# Variants of a nanobody against TnpV

The target was the TnpV protein from Bacillota, possibly a single domain of it: MTLFEELGVEYKEVDGILYPLLSVDEAEYNLTDIGKYGRMWLRYMEENKPSGYRHMARMGQLKKQAEAINEEAYERLDNIEETWLKKHMTGKKKTFMEQLYLRNQARAMAEEIVINEIVFKCR

The starting nanobody, numbered sequentially along the chain, was: QLQLVESGGGLVQAGGSMRLSCAASGSLSNYAMGWHRQAPGKQRELVAAIFGYGSIYDDSVKGRFTISRDNTKNTVYLQMNSLKVEDTAVYYCARIDLSGGITYYWGQGTQVTVSS

Predicted starting complex, target first:
Amino acid sequence: MTLFEELGVEYKEVDGILYPLLSVDEAEYNLTDIGKYGRMWLRYMEENKPSGYRHMARMGQLKKQAEAINEEAYERLDNIEETWLKKHMTGKKKTFMEQLYLRNQARAMAEEIVINEIVFKCR
Amino acid sequence: QLQLVESGGGLVQAGGSMRLSCAASGSLSNYAMGWHRQAPGKQRELVAAIFGYGSIYDDSVKGRFTISRDNTKNTVYLQMNSLKVEDTAVYYCARIDLSGGITYYWGQGTQVTVSS
């Protein structure tokens, strides 16, 4: 049971990820607008570096820091995907759907890397 | 809930141009987006898709259509040039999720009619 569950804080699920509903400044604590990797990073920080997480919350920095992580994650994701696709989209001309399936494969491979390199890191 | 609303359709002469817009109720940043079309009596077909690192097009529209987006406005565009009667269809915007498979979230469509 998380600290938020012990305190009776409600959770909201977005894209398969749970995050707490905090009732302070909605603009400052509205974490639903953060992209998927930023939200994953916040949960990781809360679980693995709770004093750092609480400090960011007190300084009003949760959203800003999580947005920066999310942007970094997607930039890395795009770079990995592009490199992989350059190697795998060569040769015979591919149909629209074949290209889409290759991009799905690239996303799955790149996501695993990005989560381990960027998202699951204490900061 | 994500909502996608297409606009910009209508009647246009063959050889003309038209720009479709797709406004989203939430952020489109970091998602693949696409345009599909469905002509009367035909199946819905993929026209174009845009990713963080490029775009792909159906052969029938390559060189004539351009997909683009403005993430600050949560809007995707389809610029259609050198329109042909064969381009007449209902055009649908879609968010394309590439996580663990390919999933589409559709808009309601906008009619494009190309007259000779």

Every structure and binding effect described here was predicted by computer, and none was measured.

1. Against the target, the p.Ile102Leu form was predicted to perform on a par with the reference, meaning the best design so far, here the starting nanobody. In the binder's CDR3 loop, Ile102 had rested against target Leu100, Tyr101 and Asn104, and leucine kept the same partners. Nearby, a backbone hydrogen bond to target Asn104 passed from binder Gly101 to Leu98, which lost its packing against target Arg103 and Asn104. The site seemed to accept either of these similarly sized hydrophobic side chains, and Ile102 was retained.

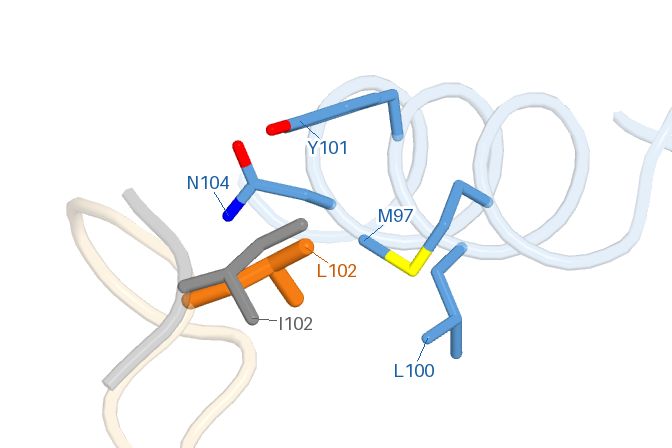
The p.Ile102Leu edit, with the old side chain in gray, the new one in orange, and target Met97, Leu100, Tyr101 and Asn104 in blue. Only one of the repeated predictions is pictured each time, with dashes for its possible hydrogen bonds; the discussion ignores those that don't recur across predictions.

2. Were the binder to take on p.Tyr53Gly, the predicted result would be weaker binding. Tyr53, in CDR2, had lain along target Asp78, Glu81, Glu82 and Leu85 and formed hydrogen bonds with Glu81 and Arg103. The glycine candidate could not be placed reliably on the target, so there were no new contacts to compare. Removing the side chain probably cost packing and may also have loosened the loop. The edit was dropped.

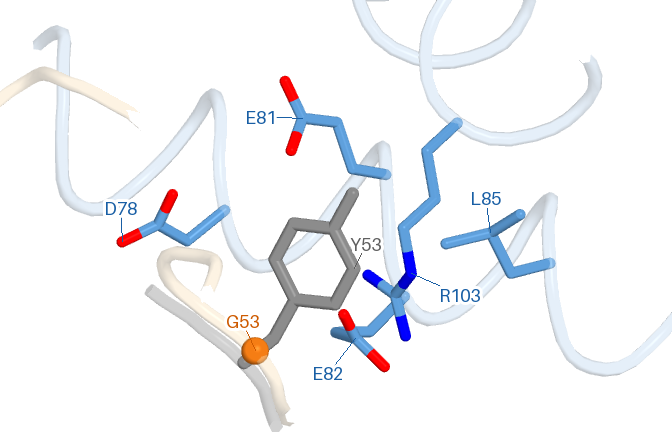
The p.Tyr53Gly site with target Asp78, Glu81, Glu82, Leu85 and Arg103.

3. For the binder carrying p.Gly52Arg, the modelled association with the target was favored over that of the reference. Gly52, also in CDR2, had only grazed target Asp78. Arginine formed salt bridges with target Glu71 and Asp78 and lay against Tyr74 and Asp78. Its long, positively charged side chain appeared well suited to a helical surface where acidic residues flank an aromatic ring. This candidate became the reference.

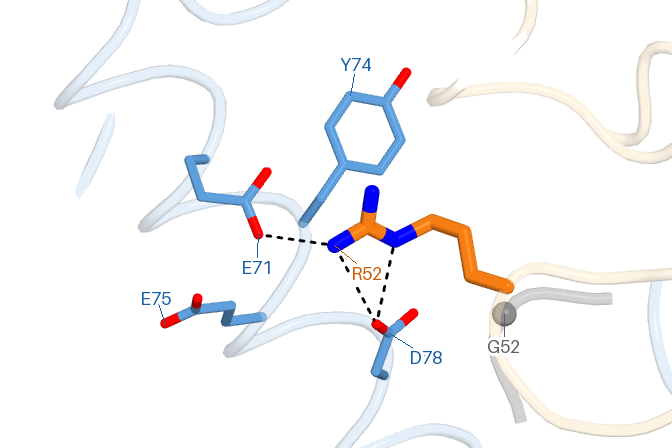
The p.Gly52Arg edit beside target Glu71, Tyr74, Glu75 and Asp78.

4. In this binder, p.Ala49Leu sharply reduced predicted binding. Ala49, in CDR2, had made light contact with target Phe96, and with leucine no dependable bound arrangement emerged. A larger hydrophobic group next to an aromatic ring can add packing, but only if there is room for it. Here the space probably allowed little more than alanine's methyl group, and Ala49 stayed.

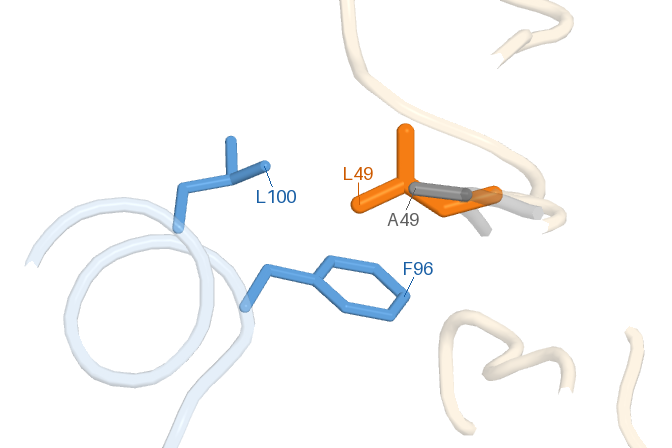
The p.Ala49Leu site with target Phe96 and Leu100.

5. Against the target, the p.Asn30Thr form was computed to perform worse than the reference. Asn30, in CDR1, had leaned on target Tyr74 and hydrogen-bonded to Asn70, whereas threonine kept only the Tyr74 contact. Elsewhere, binder Arg52 lost its salt bridge to target Glu71, binder Leu98 its packing against target Arg107, and binder Ser99 its hydrogen bond to target Lys36. The shorter, branched side chain may have fitted less well and unsettled the neighboring loops. The reference was unchanged.

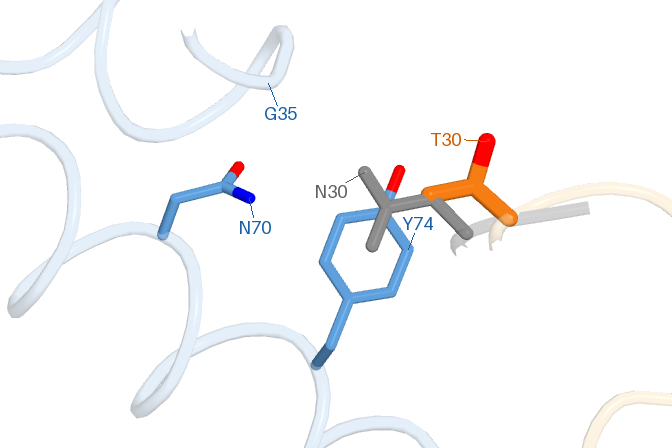
The p.Asn30Thr edit near target Gly35, Asn70 and Tyr74.

6. Were the binder to take on p.Tyr57Val and p.Gly101His together, the expected result would be an improvement in binding. Position 57, in CDR2, only brushed target Phe96 with either side chain. In CDR3, Gly101 had made a backbone hydrogen bond to target Asn104, a residue that His101 scarcely reached. The binder shifted on the target, and the backbones of its Ser99 and Gly100 bonded to Asn104 instead, while Ser99 gave up hydrogen bonds to target Lys36 and Glu111. These exchanges did not clearly explain the gain, and neither edit could be credited alone. Both were carried into the new reference.

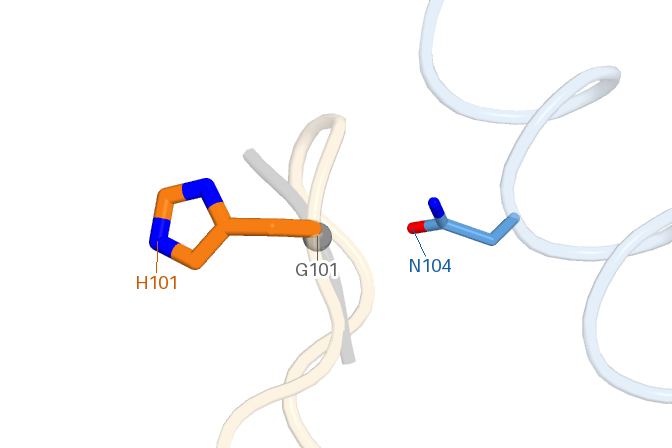
The p.Gly101His edit next to target Asn104.

7. For the binder carrying p.Arg52Pro and p.Tyr104Trp, the predicted association was disfavored relative to the reference. Proline lacked the arginine's salt bridges to target Glu71 and Asp78 and its packing against Tyr74, making only glancing contact with Asp78 and Arg107. In CDR3, binder Tyr104 had skimmed target Met97 and Leu100, while tryptophan settled against Leu100, and the binder as a whole shifted. The lost charge pairing was a plausible cause, although this candidate could not separate the two edits. Neither was kept.

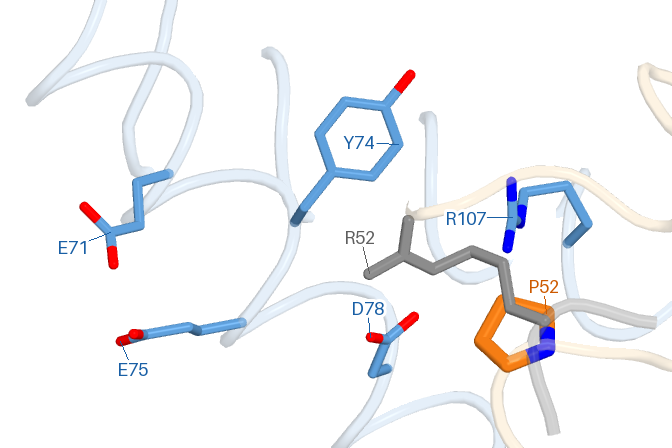
The p.Arg52Pro edit with target Glu71, Tyr74, Glu75, Asp78 and Arg107.

8. In this binder, p.Gly100Pro boosted predicted binding. Proline preserved the backbone hydrogen bond from this CDR3 position to target Asn104, and the changes came around it. Binder Leu98 gained a backbone hydrogen bond to Asn104 while losing its packing against target Arg103 and Asn104. Binder Ser99 released its own bond to Asn104, but now lay against target Arg107 and hydrogen-bonded to Glu111. Because proline restricts a backbone that glycine leaves flexible, it may have held the loop in a shape suited to the target helix. This candidate became the reference.

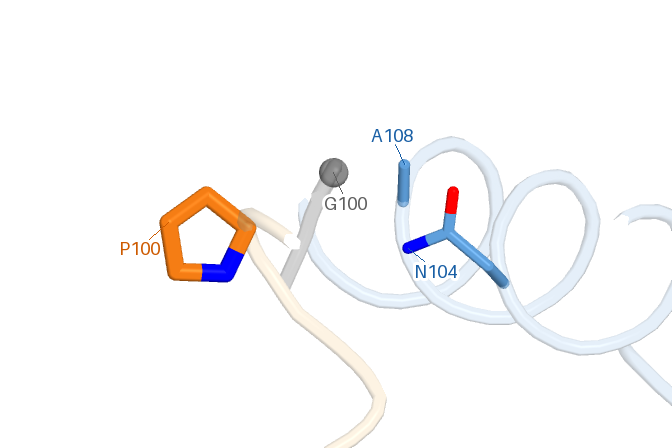
The p.Gly100Pro edit beside target Asn104 and Ala108.

9. Against the target, the p.Arg52Gly form was predicted to perform worse than the reference. Returning to glycine removed the salt bridges with target Glu71 and Asp78 and the packing against Tyr74, leaving a faint touch on Asp78. Binder Leu98 regained contact with target Arg103, which was evidently not enough to compensate. As a single edit, this showed that the arginine still mattered in the models after CDR3 had changed, and Arg52 was retained.

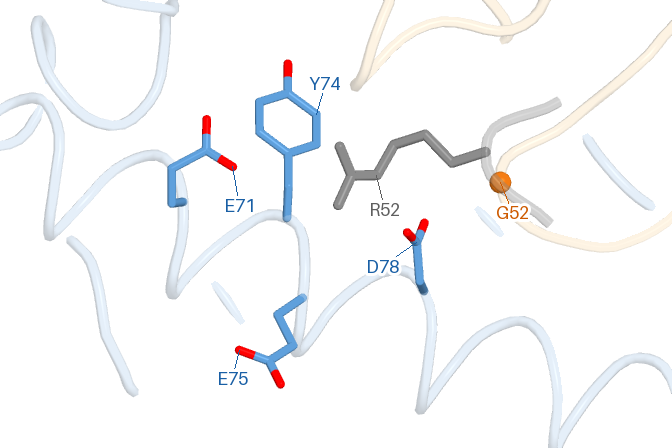
The p.Arg52Gly edit with target Glu71, Tyr74, Glu75 and Asp78.

10. Were the binder to take on p.Asn30Ala, the computed result would be a decline in binding. Asparagine and alanine both rested against target Tyr74, and binder Leu98 picked up contact with target Arg103, so the contacts did not explain the outcome. In this reference Asn30 showed no hydrogen bond to target Asn70, which meant that losing that bond could not account for both the threonine and alanine results. Asn30 stayed.

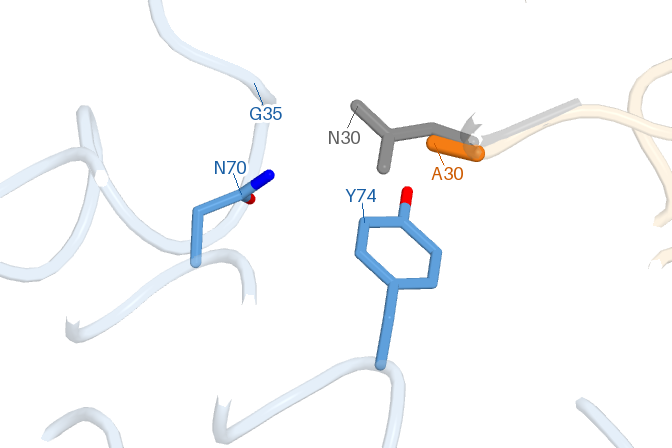
The p.Asn30Ala edit near target Gly35, Asn70 and Tyr74.

11. For the binder carrying p.Ile56Leu, the modelled association was on par with that of the reference. Ile56, in CDR2, had sat against target Phe96 and Gln99, and leucine did the same. Hydrophobic bulk seemed to matter more here than where the side chain branched. With nothing gained, the reference kept Ile56.

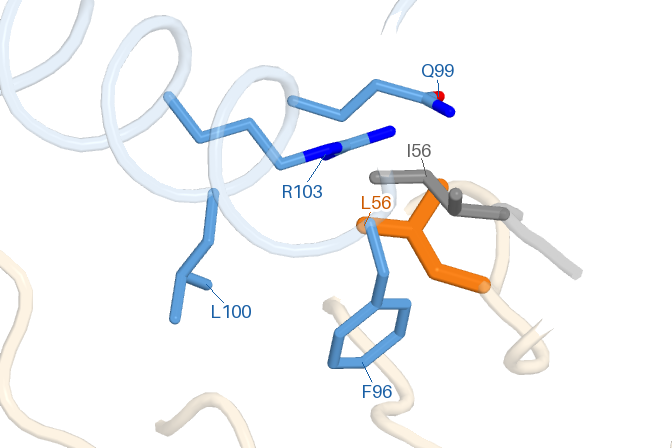
The p.Ile56Leu edit among target Phe96, Gln99, Leu100 and Arg103.

12. In this binder, p.Leu98Lys greatly reduced predicted binding. Leu98, in CDR3, had nestled against target Arg107 while its backbone bonded to Asn104. The lysine candidate had no trustworthy placement on the target. Leucine can lie along the hydrocarbon part of an arginine, whereas lysine would bring a positive charge close to target Arg103 and Arg107, so repulsion was a likely cause. The edit was not carried forward.

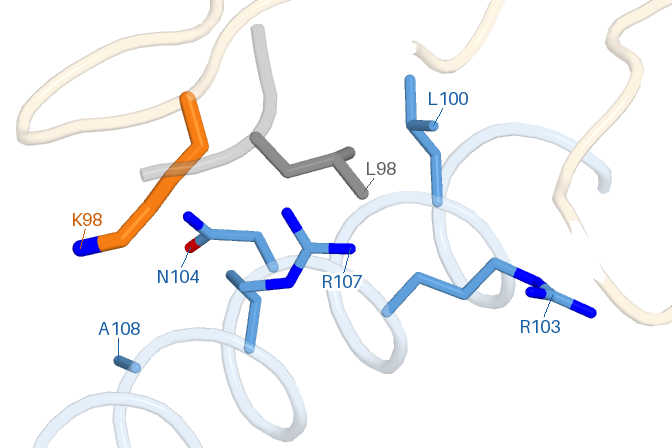
The p.Leu98Lys variant laid onto the earlier design's pose, with target Leu100, Arg103, Asn104, Arg107 and Ala108.

13. Against the target, the p.Tyr53Leu form was expected to perform about as well as the reference. Tyr53 now lay against target Glu82, with a backbone hydrogen bond to Arg103. Leucine kept that bond and packed against target Asp78 instead. Taken with the earlier glycine result, this suggested that the position benefited from a substantial side chain but did not need a ring or a hydroxyl group. Tyr53 remained.

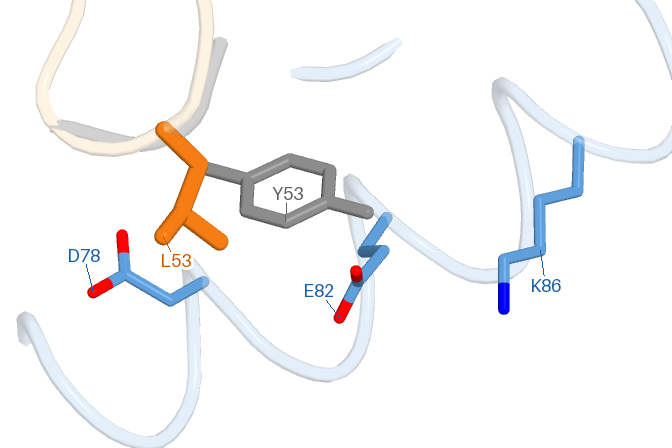
The p.Tyr53Leu edit beside target Asp78, Glu82 and Lys86.

14. Were the binder to take on p.Phe51Trp, the predicted result would be a large loss of binding. Phe51, in CDR2, had fitted against target Leu100 and Arg103. With tryptophan, the binder adopted a different pose, in which the new ring met target Phe96. The larger ring system probably could not fit the space that phenylalanine had occupied, and the reference stood.

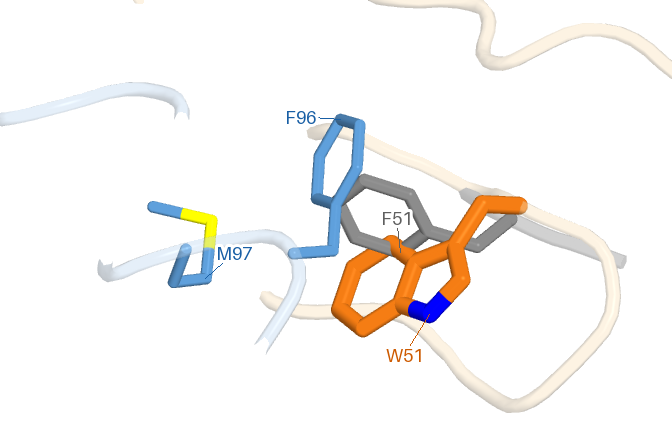
The p.Phe51Trp edit with target Phe96 and Met97, showing the old binder laid onto the new pose.

15. For the binder carrying p.Phe51Glu and p.Ile102Phe, the computed association was strongly disfavored relative to the reference. Both original residues had touched target Leu100, with Phe51 also meeting target Arg103 and Ile102 meeting target Asn104. No convincing complex was obtained for the candidate. A charge on this hydrophobic patch, crowding by the new ring, or both could have been responsible. Neither edit was kept.

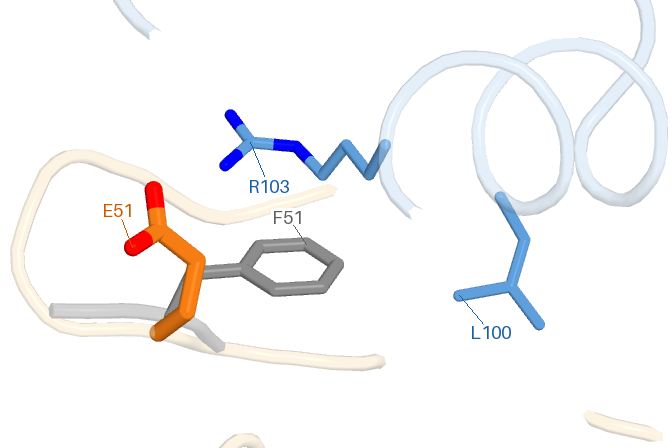
The variant containing p.Phe51Glu laid onto the earlier design's pose, with target Leu100 and Arg103.

16. In this binder, p.Phe51Glu alone severely reduced predicted binding. The phenylalanine's contacts with target Leu100 and Arg103 again gave way to a model too uncertain to interpret. Although glutamate can pair with arginine, the cost of losing the ring and burying a charge beside Leu100 probably outweighed any attraction. This edit was therefore sufficient for a large drop, while the effect of p.Ile102Phe by itself remained unknown. Phe51 was retained.

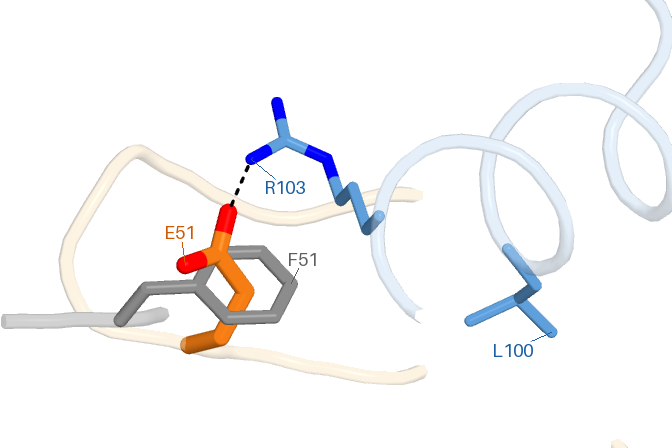
The p.Phe51Glu site with target Leu100 and Arg103.

The best design overall was candidate 8, which carried p.Gly52Arg, p.Tyr57Val, p.Gly100Pro and p.Gly101His. It was predicted to bind far better than the starting nanobody, and its interface was modelled with moderate confidence.

Its sequence was: QLQLVESGGGLVQAGGSMRLSCAASGSLSNYAMGWHRQAPGKQRELVAAIFRYGSIVDDSVKGRFTISRDNTKNTVYLQMNSLKVEDTAVYYCARIDLSPHITYYWGQGTQVTVSS

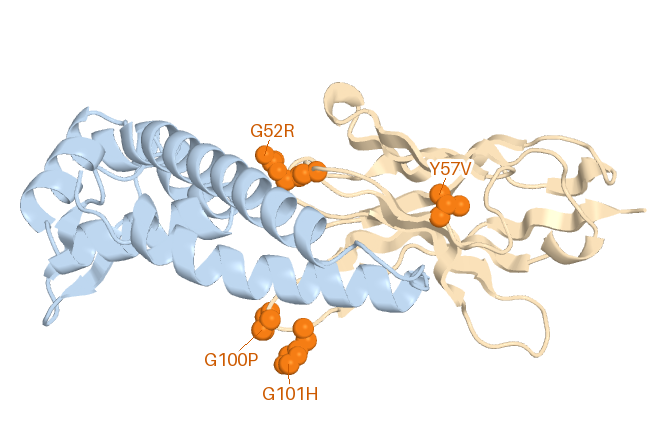
The whole final complex, with the target in pale blue, the binder in pale orange, and the side chains that differ from the start as orange spheres.

Against this target, the predictions favored closely fitted hydrophobic side chains over the patch around Phe96 and Leu100. Binder Leu46, in the framework, joined Ala49 and Ile56 against target Phe96, while binder Phe51 and Ile102 covered target Leu100. Size appeared to matter, with a small residue preferred at binder position 49 and phenylalanine at 51, whereas leucine served about as well as isoleucine at 56 and 102.

Around that patch, the models favored arginine at binder position 52 to pair with target Glu71 and Asp78, a side chain such as tyrosine or leucine at 53, and, for unclear reasons, asparagine at 30. In CDR3, the preferred design used Leu98, Ser99 and Pro100 to engage target Asn104, Arg107 and Glu111, partly through backbone hydrogen bonds. Binder Val57 and His101 were supported only as a pair. The salt bridge from binder Asp59 to target Lys93 went untested, as did the like charge of binder Lys62 nearby.

The predictions argued against leucine's extra bulk at binder position 49, tryptophan or a negative charge at 51, glycine at 52 or 53, threonine or alanine at 30, and a positive charge at 98 beside the target's arginines.